Target, DUF1801 domain-containing protein from Bacteroidota: MLRVEERIMVDVLRQIIAGNIPNTFKEKISYNVPLFYGRKGLCIIWPSTVPRGGIKKEVLLGFWYGNKLKDVDHHLTHGTNKQIFYKIFYTPEEIDEKAIVKLLKEAVSLDNAAR

Starting antibody Fv, numbered sequentially along each chain: VH: EVQLVQSGAEVKKPGESLKISCKGSGYLFKYFSIGWVRQMPGKGLEWMGIINVKDSDTRYSPSFQGQVTISADKSITTAYLQWSSLKASDTAMYYCARAYGYDEQALMDLWGQGTLVTVSS VL: DIVMTQTPLSSPVTLGQPASISCRSSQSLLSSDGRYYLSWLQQRPGQPPRLLIYEASYQFSGVPDRFSGSGAGTDFTLKISRVEAEDVGVYYCMQYLQTPYTFGGGTKVEIK

A model of the two together, with the target as the first chain:
Amino acid sequence: MLRVEERIMVDVLRQIIAGNIPNTFKEKISYNVPLFYGRKGLCIIWPSTVPRGGIKKEVLLGFWYGNKLKDVDHHLTHGTNKQIFYKIFYTPEEIDEKAIVKLLKEAVSLDNAAR
Amino acid sequence: EVQLVQSGAEVKKPGESLKISCKGSGYLFKYFSIGWVRQMPGKGLEWMGIINVKDSDTRYSPSFQGQVTISADKSITTAYLQWSSLKASDTAMYYCARAYGYDEQALMDLWGQGTLVTVSS
Amino acid sequence: DIVMTQTPLSSPVTLGQPASISCRSSQSLLSSDGRYYLSWLQQRPGQPPRLLIYEASYQFSGVPDRFSGSGAGTDFTLKISRVEAEDVGVYYCMQYLQTPYTFGGGTKVEIK
Repeated sequence: MLRVEERIMVDVLRQIIAGNIPNTFKEKISYNVPLFYGRKGLCIIWPSTVPRGGIKKEVLLGFWYGNKLKDVDHHLTHGTNKQIFYKIFYTPEEIDEKAIVKLLKEAVSLDNAAR
Repeated sequence: EVQLVQSGAEVKKPGESLKISCKGSGYLFKYFSIGWVRQMPGKGLEWMGIINVKDSDTRYSPSFQGQVTISADKSITTAYLQWSSLKASDTAMYYCARAYGYDEQALMDLWGQGTLVTVSS
Repeated sequence: DIVMTQTPLSSPVTLGQPASISCRSSQSLLSSDGRYYLSWLQQRPGQPPRLLIYEASYQFSGVPDRFSGSGAGTDFTLKISRVEAEDVGVYYCMQYLQTPYTFGGGTKVEIK
């Protein structure tokens, strides 16, 4: 069961994403977490209570093809993952809507250009 | 640094109008609700109502329906509680609180400092 | 409307000793999602309310571990394991299962 802070972060992130992607993109639950997709995967929200997250009180927003985003302000990191780049939020207050919207527009554009 | 900062204390006469404010900062205001709570002098807490800031959906306690108006302006991250005609019985401390939850279960997790309203003839 | 009843009205406590506050609702606070929508608030003298416990038993961020909540159905308890001077104030339970949300009448905790 998610702590209320994690539930807040998940829902706020879901609302930001849903409100800033075309209606041709869809949301589904994959791996028991929200995944957004168009022609391919767009982004995923992974709360910390899933064991493979290995963390407490945090929520990850991952971009499925984050390695192909410009991300000129370096909002995303990737650890050892060569494809999925992500941002970790520890509190709802860390959610920067403008930064996320900018990344979403890049990711949507990338998906539209895909064959 | 999440804050709800309420407007200052008010001294009013019966029949006057009043609009008090609750300004949120340090969080994404439009994705939360704002609830209002009354505390009459020496008394407990009474829930007045709540507004979902994103869509302006507003719910009132039956005791306050038609007595006050709750509104919000997300462009300046501010919620309001308003009376068209104050009564002496409106003398109380008024709190706003940030609220969040699924469907109708909205948890009031962070509270403003309160606005004292005194209505006397 | 769901009526919330708190006992006791006043709880004088010796520093370092436990305090226990009861809250009873007029109907079950269990939602179909398996959660009890009951919160506990603290109001120190001259201050706004502060959230301590949500969903009957979960500690809100920044709340000392000495505060714990328990209960189910219609009966809920807030416990302070060792009362400190800063714990003086009035404690309220609040149901947020359905509107209108309703508060208990409050319990004053004071040092004797």

All structures and effects on binding described here are computed predictions, not laboratory measurements.

## Step 1: VL Y54M and Q59Y

VL Tyr54, a framework residue, rests against target Val4 and hydrogen bonds to its backbone, while VL Gln59 in CDR-L2 grazes target Arg3. With methionine and tyrosine in their places, predicted binding is reduced, and the starting design remains the baseline. The variant cannot be placed reliably on the target. Methionine lacks the hydroxyl for the backbone bond, a plausible cost, but either mutation could be responsible.

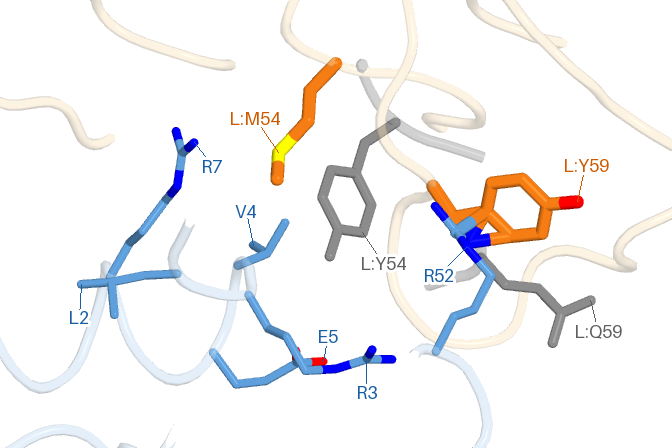
VL Y54M and Q59Y near target Arg3, Val4 and Glu5, with old side chains in gray, new ones in orange and target residues in blue. Here and below, any dashes link polar atoms that lie close in one sampled model; a bond that most other predictions lack is treated as absent in the text.

## Step 2: VH Y102K and D103G

In CDR-H3, VH Tyr102 lies against target Asp11, and VH Asp103 makes no lasting contact. This pair of mutations is expected to enhance affinity and enters the baseline. Lys102 keeps the packing and adds a salt bridge to Asp11, although it sits near the like charge of target Arg14. Gly103 stays off the target. The gain could come from the new charge pair, the removal of a bulky ring, or a more flexible, less acidic loop.

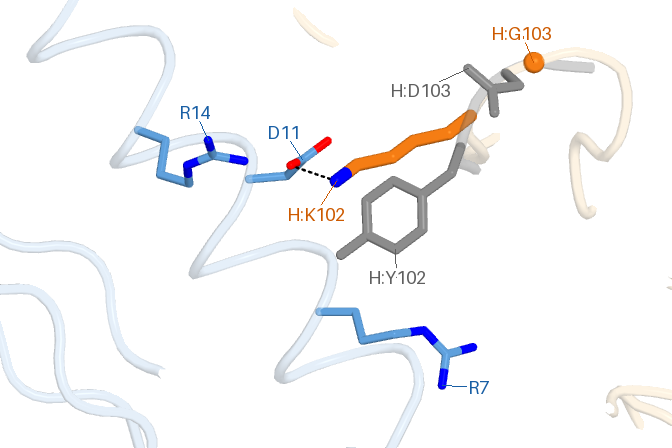
VH Y102K and D103G with target Arg7, Asp11 and Arg14.

## Step 3: VL S31G

VL Ser31 in CDR-L1 has no consistent contact with the target. Predicted binding is essentially unchanged with glycine, so the baseline keeps serine. Glycine makes no contact either, which suggests that the serine side chain contributes little to recognition.

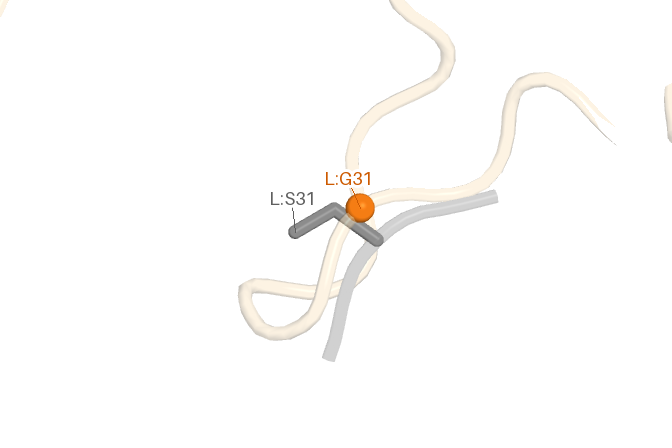
VL S31G, with no target residue near enough to be drawn.

## Step 4: VH L28K and VL F60L

VH Leu28 in CDR-H1 packs against target Ile95 and Glu97, and VL Phe60 in CDR-L2 only brushes target Glu5 in the current baseline. The calculation strongly disfavors the combination, and it is dropped. No dependable pose emerges. Placing a charged lysine against the hydrocarbon side chain of Ile95 is a likely penalty, though its effect cannot be separated from the loss of the VL ring.

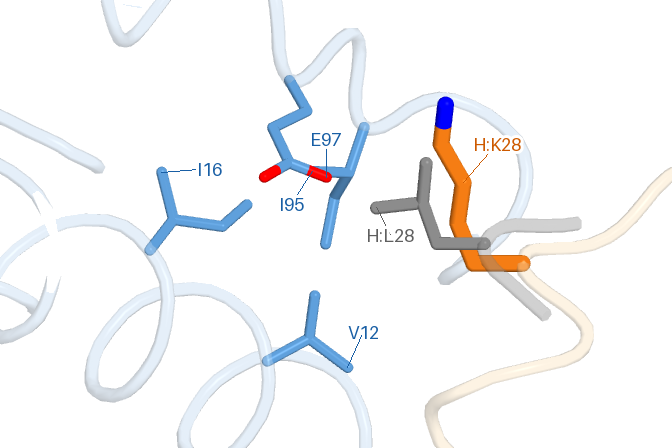
VH L28K with target Val12, Ile16, Ile95 and Glu97.

## Step 5: VH Y31N and VL Y54D

VH Tyr31 in CDR-H1 covers target Val12, Gln15, Ile16 and Glu97, and hydrogen bonds to Glu97. VL Tyr54 holds target Val4 through packing and its backbone bond. Predicted affinity is much lower after these mutations, and both tyrosines stay. The bound arrangement is too uncertain to interpret, but short polar side chains probably cannot cover the largely hydrophobic surfaces that the rings occupy.

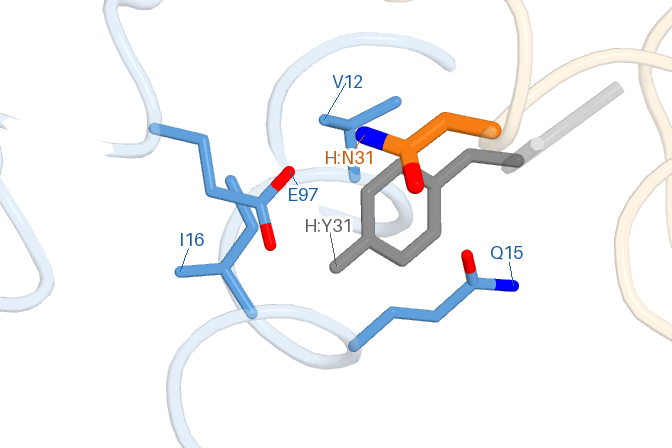
VH Y31N with target Val12, Gln15, Ile16 and Glu97.

## Step 6: VH Y100W

VH Tyr100 in CDR-H3 lies along target Arg7, Ile8 and Asp11, with hydrogen bonds to the Arg7 backbone and to Asp11. Tryptophan is predicted to stabilize the complex and joins the baseline.

Trp100 keeps the same packing partners and a hydrogen bond to Asp11, gives up the backbone bond, and reaches target Val4. Elsewhere, VL Tyr58 gains contact with target Met1. Because this mutation is made alone, the benefit belongs to it. Val4, Arg7, Ile8 and Asp11 line one face of a helix, and the larger indole probably covers that face better while still offering a hydrogen bond donor.

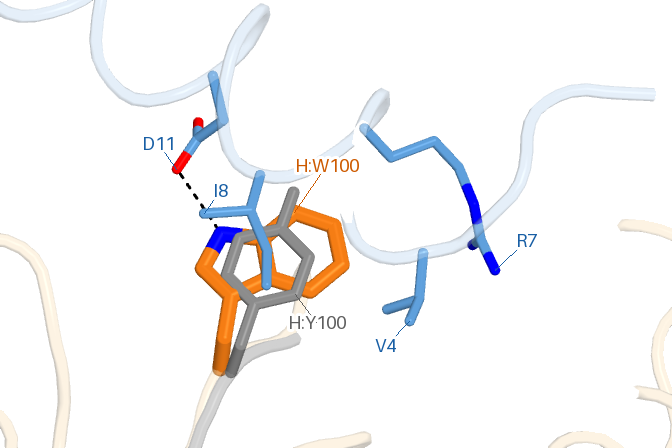
VH Y100W with target Val4, Arg7, Ile8 and Asp11.

## Step 7: VL S61N

VL Ser61 in CDR-L2 makes only glancing contact with target Arg3 and Glu5. Asparagine here is expected to reduce affinity and is not adopted. Asn61 skims target Val4 and Glu5, while VH Phe32 gains packing against target Val12. These small shifts do not explain the loss.

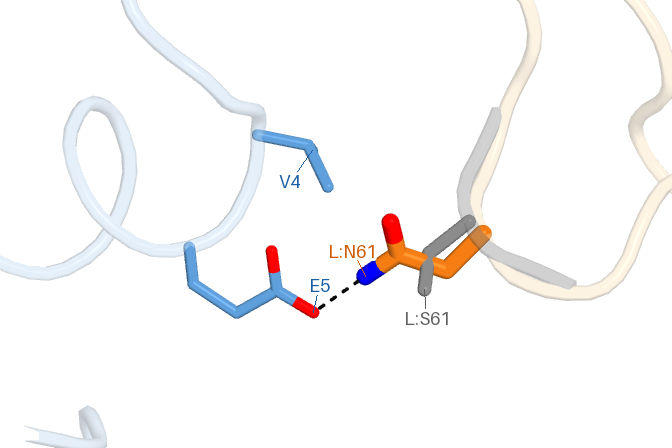
VL S61N near target Val4 and Glu5, with the old binder laid onto the new pose.

## Step 8: VL A56G

VL Ala56 belongs to CDR-L2 but does not engage the target. Removing its methyl group leaves predicted affinity about where it was, and the baseline retains alanine. Gly56 also stays clear of the target, consistent with a position that has little direct role in binding.

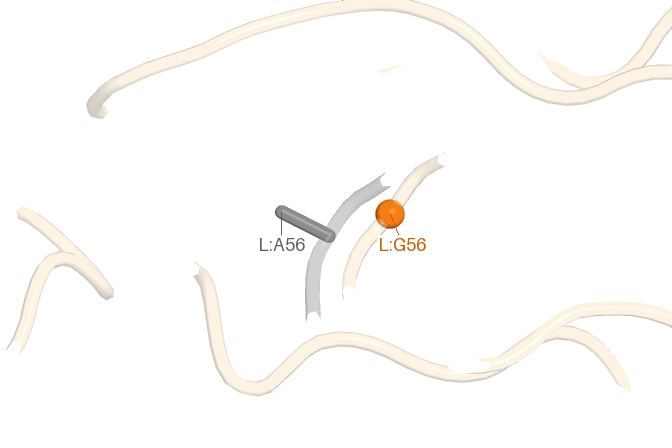
VL A56G, with no target residue within drawing distance.

## Step 9: VH K102N and VL Q59E

VH Lys102 forms its salt bridge with target Asp11 close to target Arg14, and VL Gln59 hydrogen bonds through its backbone to target Arg3. The calculation has no clear preference for or against the pair, so the baseline stands.

Asn102 only grazes Asp11, and VL Tyr58 loses its contact with target Met1. Glu59 keeps the backbone bond, which needs no particular side chain. The salt bridge thus looks dispensable, perhaps because repulsion from Arg14 offsets it, although Glu59 could also be compensating.

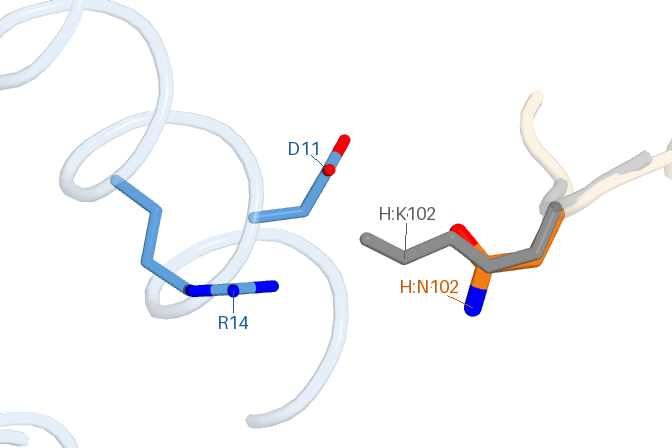
VH K102N with target Asp11 and Arg14.

## Step 10: VH Y31N and VL Y54F

Asparagine again replaces VH Tyr31, which contacts target Val12, Gln15, Ile16 and Glu97. This time VL Tyr54, the partner of target Val4, keeps its ring and loses only its hydroxyl. Predicted binding is sharply reduced, and neither mutation is kept. Again there is no trustworthy pose. Retaining the VL ring does not rescue the design, which points toward Tyr31, but both variants with Asn31 also lack the Tyr54 hydroxyl.

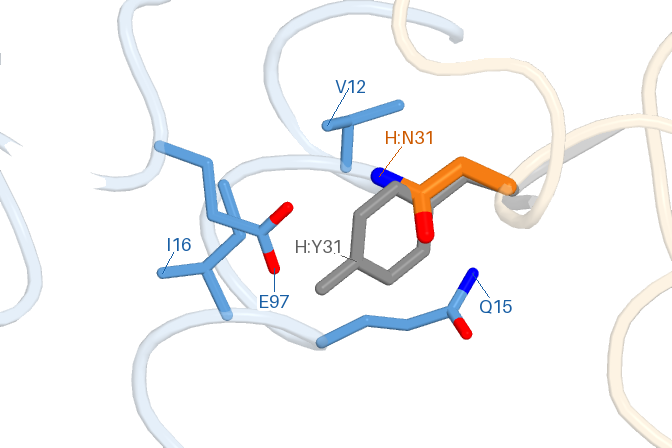
VH Y31N with target Val12, Gln15, Ile16 and Glu97, the variant laid onto the earlier design's pose.

## Step 11: VH V53I and D109L

VH Val53 in CDR-H2 has no regular target contact, and VH Asp109 in CDR-H3 just reaches target Ile8. Predicted affinity is higher with the two mutations, and both pass into the baseline. Leu109 now packs against Ile8, while Ile53 remains out of contact. Exchanging a carboxylate for a hydrocarbon beside an isoleucine is the likelier source of the gain, though an indirect contribution from Ile53 is possible.

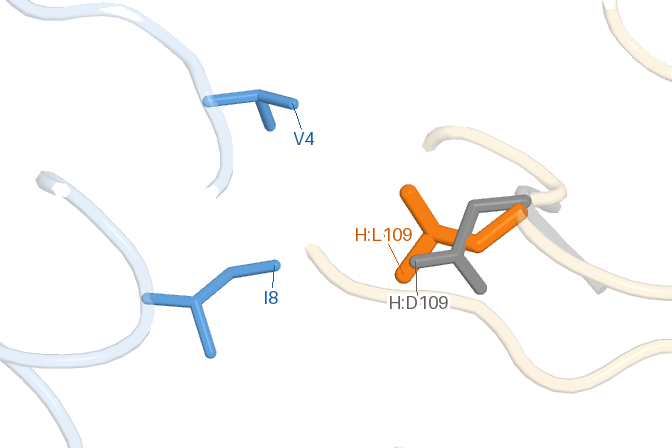
VH D109L with target Val4 and Ile8.

## Step 12: VH L28F

Phenylalanine replaces VH Leu28, which sits against target Ile95 and Glu97. This single mutation is predicted to destabilize the complex severely, and leucine stays. Phe28 loses both contacts and merely brushes target Glu93. Hydrophobicity alone is apparently not enough: the site seems to accommodate a branched aliphatic side chain better than a broad, rigid ring. That preference also fits the lysine result in step 4.

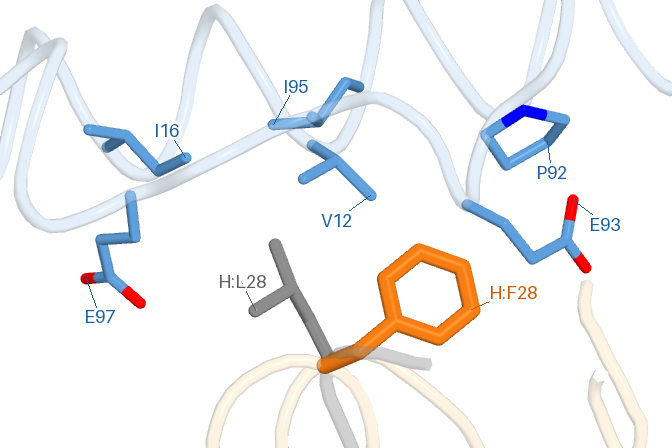
VH L28F with target residues including Glu93, Ile95 and Glu97.

## Step 13: VH Y31H and VL Y54I

VH Tyr31 spans target Val12, Gln15, Ile16 and Glu97, and VL Tyr54 both packs and hydrogen bonds at target Val4. Histidine and isoleucine are heavily disfavored by the calculation, leaving the baseline as it is.

His31 retains Val12, Gln15 and the hydrogen bond to Glu97, but no longer packs against Ile16 or Glu97. Ile54 touches Val4 without bonding to its backbone. VH Leu107 and VL Phe60 also lose Val4, while VH Phe32 gains Val12. Thinner packing in both regions probably accounts for the result, with each mutation's share unresolved.

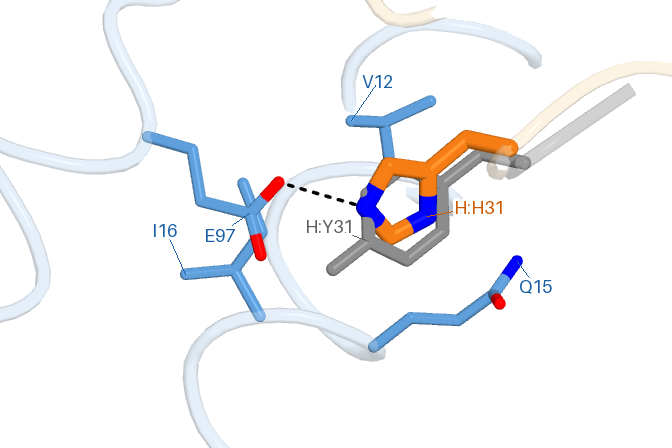
VH Y31H with target Val12, Gln15, Ile16 and Glu97.

## Step 14: VH L107N and L109V

In CDR-H3, VH Leu107 rests on target Val4 and VH Leu109 on target Ile8. Making the first polar and the second shorter is expected to reduce affinity, so both leucines remain. Neither Asn107 nor Val109 holds a steady contact. This part of the helix appears to need nonpolar side chains long enough to reach it, in line with step 11.

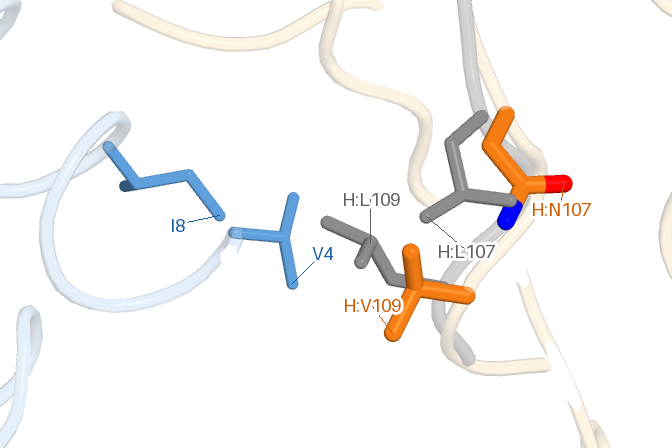
VH L107N and L109V with target Val4 and Ile8.

## Step 15: VH W100M and K102Y

VH Trp100 covers target Val4, Arg7, Ile8 and Asp11 and hydrogen bonds to Asp11, which also pairs with VH Lys102. With methionine at 100 and the original tyrosine at 102, predicted affinity is far lower, and the variant is set aside.

Met100 packs only against Arg7 and Ile8, and Tyr102 has no stable contact, so neither engages Asp11. VH Phe32 picks up target Val12. Losing the indole is probably a major cost, given step 6, but the return of Tyr102 may add to it.

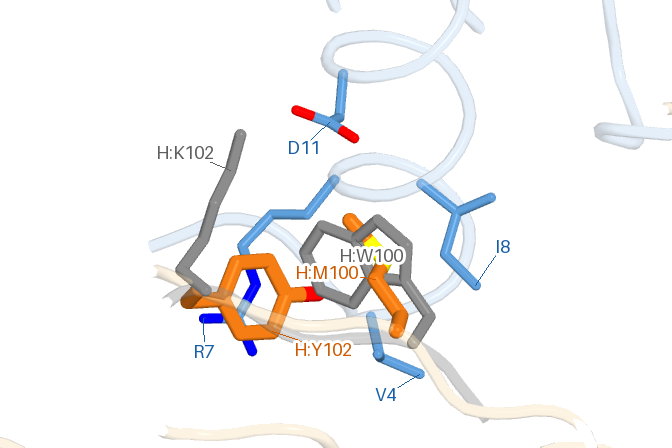
VH W100M and K102Y with target Val4, Arg7, Ile8 and Asp11.

## Step 16: VH K102L and VL Q59W

VH Lys102 pairs with target Asp11 near target Arg14, while VL Gln59 has no persistent contact in this baseline. Predicted binding is about the same with leucine and tryptophan, and neither is carried forward. Leu102 lightly touches Asp11, and Trp59 grazes target Arg3. As in step 9, the salt bridge and the nearby repulsion disappear together at little apparent cost, so the gain in step 2 cannot simply be assigned to that bridge.

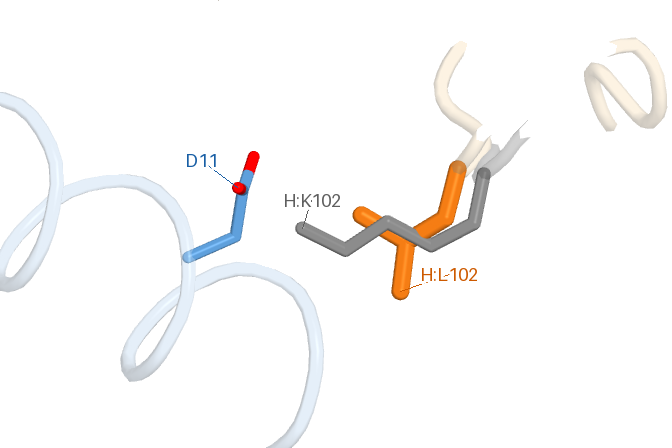
VH K102L with target Asp11.

## The resulting design

The best design overall is the baseline from step 11, carrying VH V53I, Y100W, Y102K, D103G and D109L with VL unchanged. The calculation strongly favors it over the start, and its interface is predicted with confidence.

Final sequence: VH: EVQLVQSGAEVKKPGESLKISCKGSGYLFKYFSIGWVRQMPGKGLEWMGIINIKDSDTRYSPSFQGQVTISADKSITTAYLQWSSLKASDTAMYYCARAWGKGEQALMLLWGQGTLVTVSS VL: DIVMTQTPLSSPVTLGQPASISCRSSQSLLSSDGRYYLSWLQQRPGQPPRLLIYEASYQFSGVPDRFSGSGAGTDFTLKISRVEAEDVGVYYCMQYLQTPYTFGGGTKVEIK

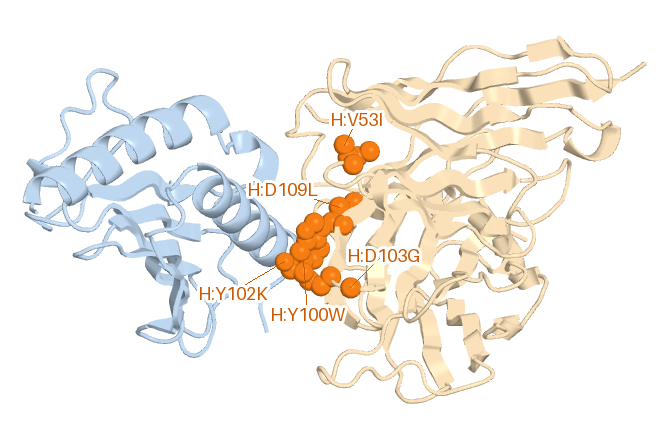
The whole final complex, with the target in pale blue, the binder in pale orange and side chains that differ from the start as orange spheres.

## What this target wants

The predictions favor broad, mostly nonpolar coverage of the target helix face formed by Val4, Arg7, Ile8 and Asp11. Tryptophan at VH 100 has the clearest support, combining a large surface with a hydrogen bond to Asp11. Leucines at VH 107 and 109 reach Val4 and Ile8, and VL Tyr54 supplies both a ring and a backbone hydrogen bond at Val4.

Around target Val12, Ile16, Ile95 and Glu97, they favor leucine at VH 28 and tyrosine at VH 31. VH Tyr31 is only ever mutated together with VL Tyr54, so the evidence supports keeping both. Modelled salt bridges join VH Lys30 to target Glu97, VH Arg98 to target Glu93, and VL Glu55 to target Arg7, but no step tests their value.

There appears to be latitude at VL 31, 56 and perhaps 59, and at VH 102, where variants with asparagine or leucine fare about as well as lysine. The predictions argue against phenylalanine at VH 28 and asparagine at VL 61. From paired mutations, they also argue against lysine at VH 28, smaller replacements for VH Tyr31, VH Trp100 or VL Tyr54, and short or polar side chains at VH 107 and 109.